# Nanobody replacements against a Leptospira Knr4/Smi1-like protein

A tyrosine on one of the target's helices stands out at this site, surrounded by side chains from the nanobody's framework, CDR1 and CDR2. The target is a Knr4/Smi1-like domain-containing protein from Leptospira, possibly just one domain of it. All structures here are computed, and so is every verdict on whether binding rises, falls or holds.

Target: MKNGELIKLTLETLKKRLNKNSELVCQNANGSFSTGKCVFNQPIQYEEIIRFQTKLKYELPIDYINFLMINNGCTLFEDSNFGGEILFYRLEEIESNTYEDNAEGFLKIGTIYQENIIINLKLYKKGEPNYLMVKDQHDHFLEAIKLESNFEIWFDRFIICQGEKFWNWKYQTAENYYKE

Starting nanobody: QVQLVESGGGLVQAGDSLRLSCAASGRTDKYTQDGWFRQALGKEREFVAVIQWSFDGTYYTDSVKGRFTISRDNAKNTVYLQMNSLKPEDTAVYYCARIVFEYDDDDDTPEPTTYWGQGTQVTVSS

Numbering is sequential along each chain, with no antibody scheme. That tyrosine is target Y46, while the binder's CDR3 lies along a loop holding target K57, Y58 and E59. Each step modifies the reference, meaning the best design so far, and is compared with it.

## Step 1: F101S and P112D

Put simply, F to S at position 101 with P to D at position 112 makes predicted binding far weaker. In CDR3, binder F101 lies against target Q53, K57, Y58 and E59, and binder P112 against target T54 and K57. The variant has no reliable pose. Losing nonpolar surface is a plausible cause, though the two replacements cannot be separated.

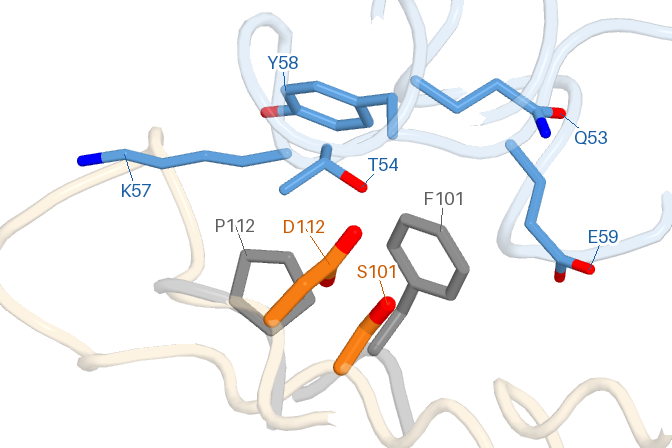
F101S and P112D laid onto the earlier pose, with old side chains gray, new ones orange and target Q53, T54, K57, Y58 and E59 blue. The close-ups each come from a single predicted structure, whose polar contacts are dashed; the description keeps to bonds found in a majority of the models.

## Step 2: S54R and P112V

The binder bearing S to R at position 54 and P to V at position 112 is predicted to stick better than the reference. In CDR2, the serine only grazes target E59, whereas the longer arginine rests on target Y124 and hydrogen bonds to its backbone. Binder V112 keeps the proline's contacts with target T54 and K57, and binder P110 settles against target K57 and Y58. Either replacement could be responsible, and both are carried forward.

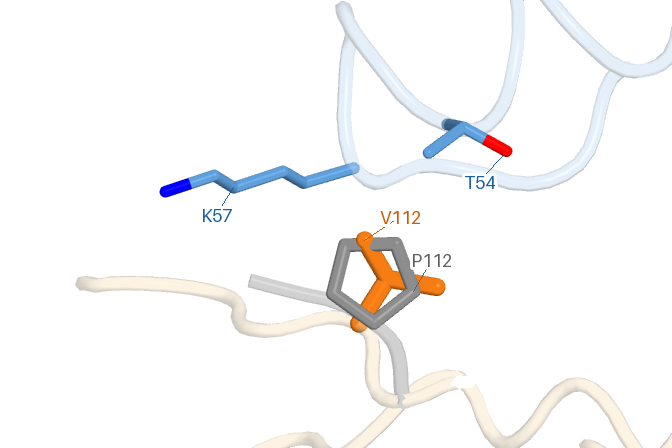
P112V beside target T54 and K57.

## Step 3: Y103H and P110L

Note on Y to H at position 103 with P to L at position 110: predicted binding drops sharply. Binder Y103 lies against target Y58 and K125, but histidine holds no lasting contact. Leucine merely brushes target K57, and binder E111 loses its salt bridge to that lysine. CDR3 seems to loosen, through either replacement or both.

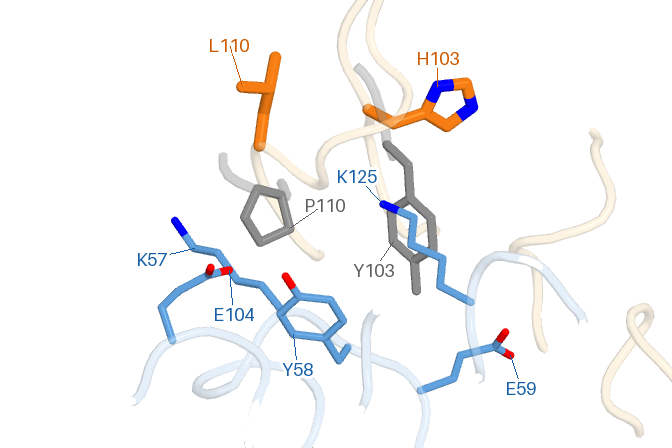
Y103H and P110L with target K57, Y58, E59, E104 and K125.

## Step 4: F101N

With F to N at position 101, computed affinity falls a long way. No dependable pose emerges. A small polar amide probably cannot replace the ring's broad contact with target Q53, K57, Y58 and E59.

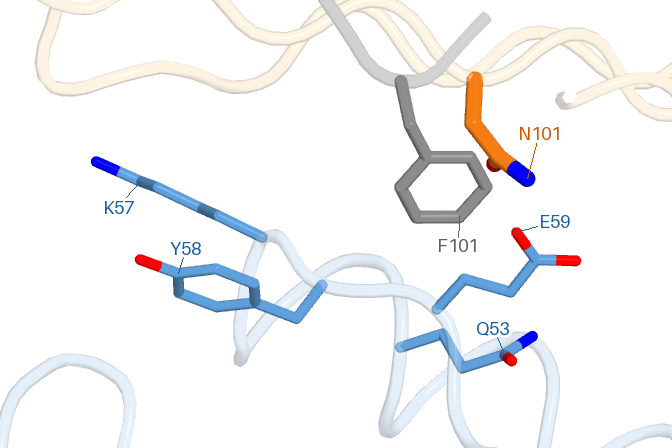
F101N with target Q53, K57, Y58 and E59.

## Step 5: F101L and P110Y

In short, F to L at position 101 with P to Y at position 110 makes the modelled grip much weaker. Both original binder residues touch target K57 and Y58. The variant cannot be placed confidently, so contacts cannot apportion the loss.

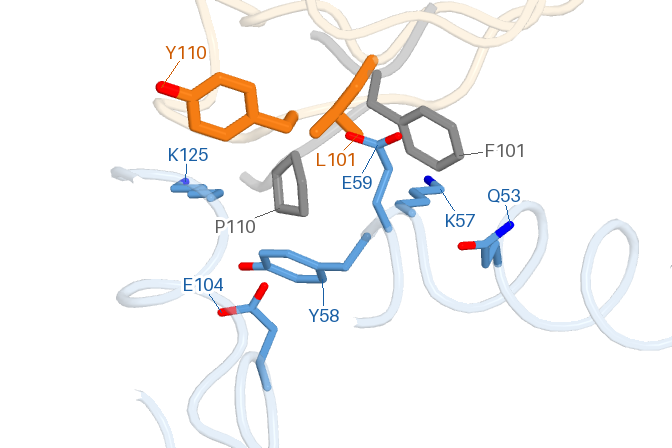
F101L and P110Y laid onto the earlier pose, with target Q53, K57, Y58, E59, E104 and K125.

## Step 6: F101Y

The binder carrying F to Y at position 101 is expected to stick far worse than the reference. The ring still meets target K57, Y58 and E59 but leaves target Q53, and binder D62 loses a hydrogen bond to target Q45. The hydroxyl may fit poorly, though these modest changes hardly explain so large a drop.

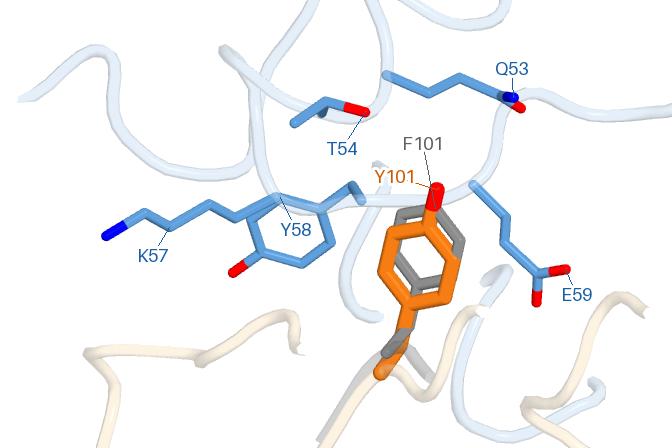
F101Y with target Q53, T54, K57, Y58 and E59.

## Step 7: F101L

Note on F to L at position 101, this time alone: predicted binding goes down steeply. The ring's contacts give way to an uncertain pose. Leucine is hydrophobic but branched, which suggests that shape matters along with greasiness.

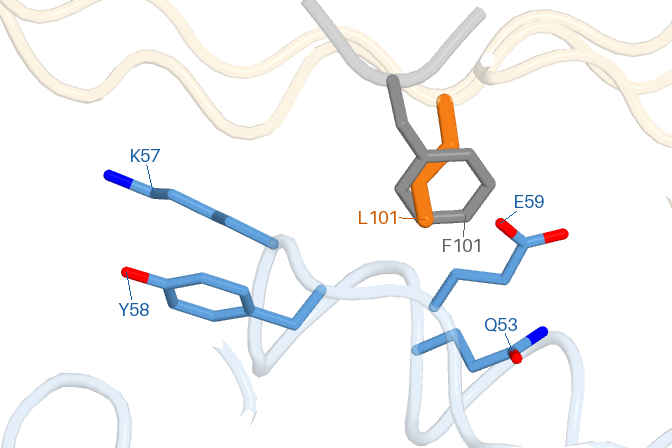
F101L with target Q53, K57, Y58 and E59.

## Step 8: D108H

With D to H at position 108, computed affinity holds about steady. This CDR3 aspartate only skims target Y58, E104 and K122, and histidine makes no persistent contact. There is apparently little to lose, and the reference keeps D108.

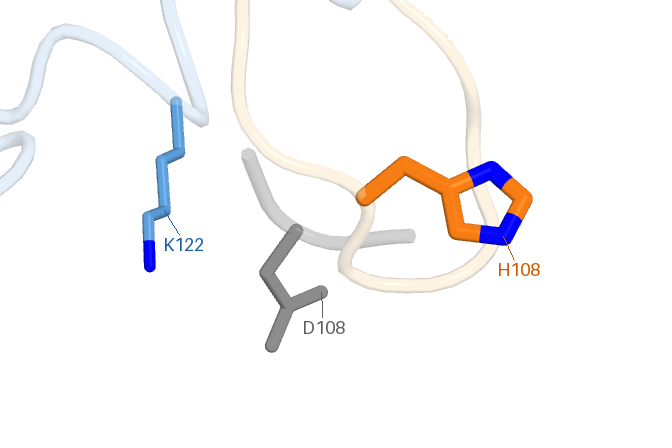
D108H near target K122.

## Step 9: F101M

Put simply, F to M at position 101 leaves predicted binding much weaker. No trustworthy pose is found. Methionine is nonpolar and flexible, but presumably lacks the flat face that phenylalanine offers the target's K57 to E59 stretch.

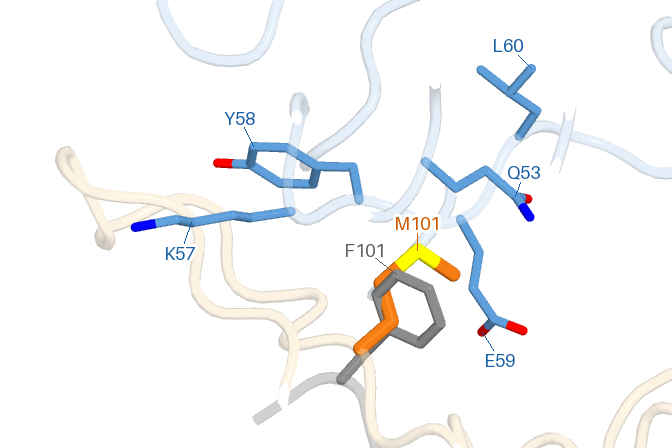
F101M laid onto the earlier pose, with target Q53, K57, Y58, E59 and L60.

## Step 10: P110K

The binder bearing P to K at position 110 is predicted to stick about as well as the reference. The proline's packing against target K57 and Y58 becomes a hydrogen bond from the binder backbone to target K57. The pose moves, bringing binder F37 onto target Y46 and E47 while other contacts lapse. The trade looks even, and P110 stays.

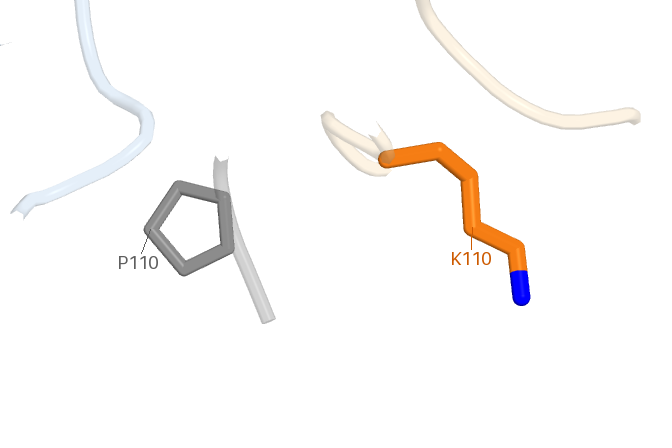
P110K with the old binder laid onto the new pose and no target residue close enough to draw.

## Step 11: R54I

Note on R to I at position 54: predicted binding goes down. Isoleucine still touches target Y124 but has no side-chain donor for its backbone. The binder also shifts, pulling its F47 off target E47 and I50. This suggests that arginine's hydrogen bond adds something beyond packing.

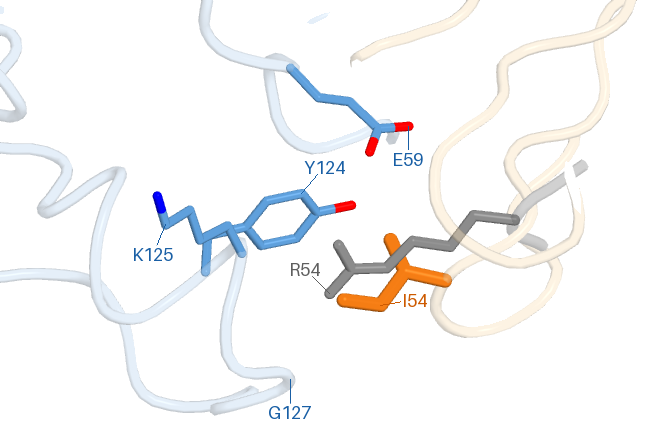
R54I with target E59, Y124, K125 and G127.

## Step 12: Q33T

With Q to T at position 33, computed affinity falls sharply. The CDR1 glutamine hydrogen bonds to both target Y46 and E59, while threonine reaches only E59. The pose changes, and binder Q52 also loses its bond to target Y46. Threonine is probably too short to link the two patches.

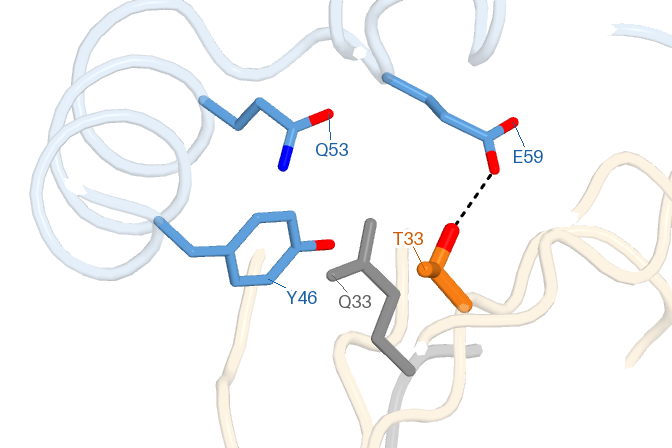
Q33T with target Y46, Q53 and E59.

## Step 13: F55I

In short, F to I at position 55 leaves predicted binding about where it was. The CDR2 phenylalanine touches target I62 and Y124, and isoleucine keeps only I62 in a shifted pose. An aliphatic side chain seems adequate here, but the reference retains F55.

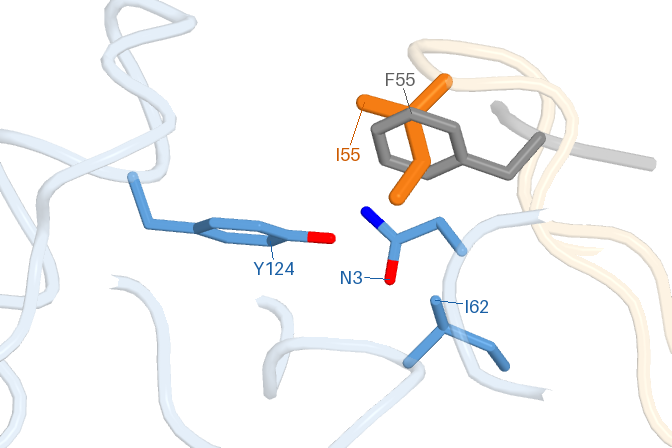
F55I with target N3, I62 and Y124.

## Step 14: Y31H

The binder carrying Y to H at position 31 is expected to stick better than the reference. Like tyrosine, this CDR1 histidine hydrogen bonds to the backbone of target K125. It also packs against target K125 and E59 and hydrogen bonds to E59. Binder Y103 gains a bond to that glutamate as binder Q33 loses one. The compact polar ring likely suits this charged spot, and H31 joins the reference.

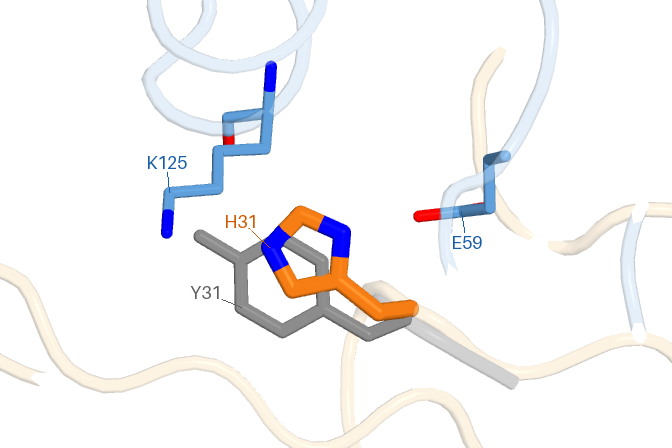
Y31H with target E59 and K125.

## Step 15: E102S

Note on E to S at position 102: predicted binding stays roughly put. The CDR3 glutamate has no stable contact, while serine's backbone hydrogen bonds to target K125. Binder Y103 loses its bonds to target E59, perhaps cancelling the gain. E102 remains.

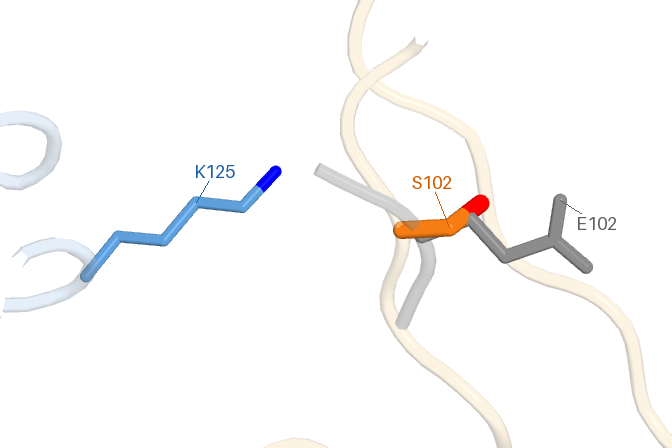
E102S near target K125.

## Step 16: F101I

With F to I at position 101, computed affinity falls heavily. Isoleucine reaches target Y58 and E59 but not Q53 or K57, and the pose slides, taking binder F55 off target I62. The branched side chain seems unable to cover the ring's footprint.

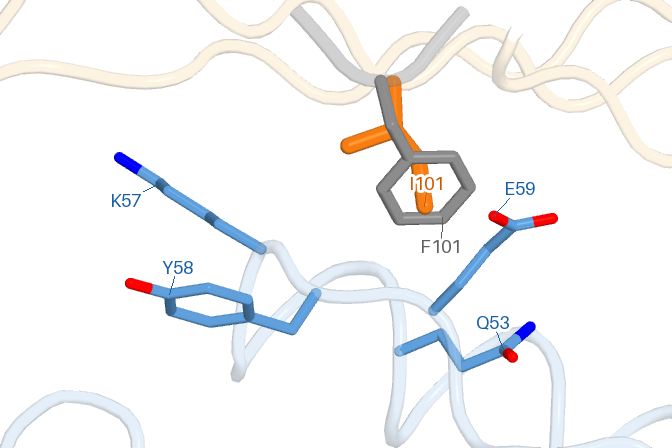
F101I with target Q53, K57, Y58 and E59.

## Step 17: Q52L

Put simply, Q to L at position 52 makes the binder stick more tightly in the prediction. The CDR2 glutamine hydrogen bonds to target Y46 and touches target I62, whereas leucine only grazes Y46, so local contacts do not explain the gain. Farther off, binder D108 gains packing against target K122 and a salt bridge to target K125, while binder H31 loses its bond to the K125 backbone. L52 is kept.

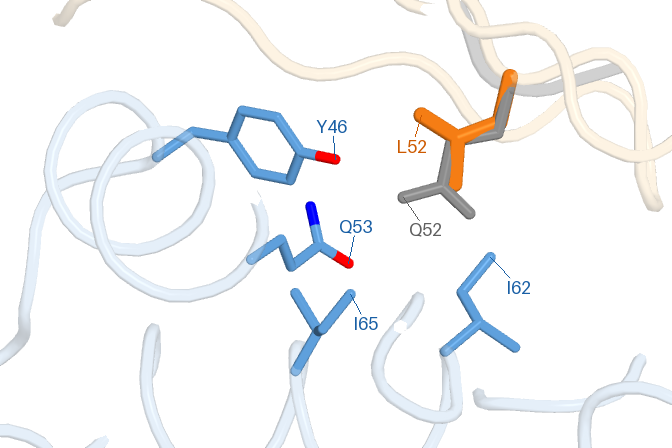
Q52L with target Y46, Q53, I62 and I65.

## The resulting design

The best design combines Y31H, Q52L, S54R and P112V. It is predicted to bind far better than the start, with a confidently modelled interface.

Final nanobody: QVQLVESGGGLVQAGDSLRLSCAASGRTDKHTQDGWFRQALGKEREFVAVILWRFDGTYYTDSVKGRFTISRDNAKNTVYLQMNSLKPEDTAVYYCARIVFEYDDDDDTPEVTTYWGQGTQVTVSS

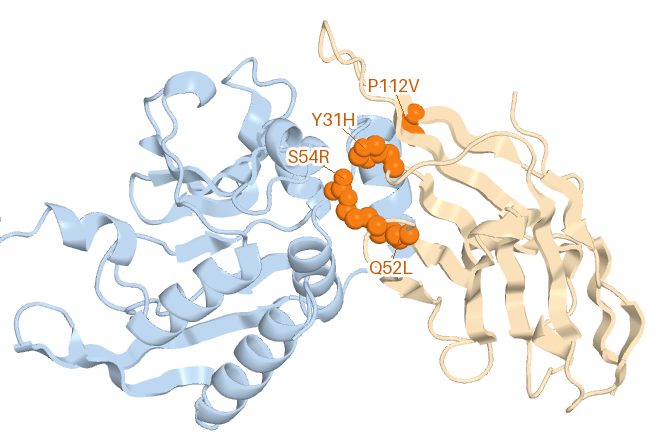
The whole final complex, with the target pale blue, the binder pale orange and side chains that differ from the start as orange spheres.

## What this target wants

Above all, the predictions favor phenylalanine at binder position 101, against target Q53, K57, Y58 and E59. Smaller, aliphatic and polar substitutes all fare far worse, as does tyrosine.

Around target Y46, they favor the long hydrogen-bonding reach of binder Q33. Binder F47, V50 and Y59 supply packing there, although none was varied. Toward target E59, Y124 and K125, they favor histidine at binder position 31 and arginine at 54, both able to pack and hydrogen bond. Leucine is preferred to glutamine at binder position 52, for unclear reasons.

Binder Y103, P110, E111 and V112 complete the modelled hold on the target loop. Binder positions 55, 102, 108 and 110 each tolerate the one single replacement tried. The predictions argue against replacing F101, shortening Q33 to threonine, trading R54 for isoleucine, or combining Y103H with P110L.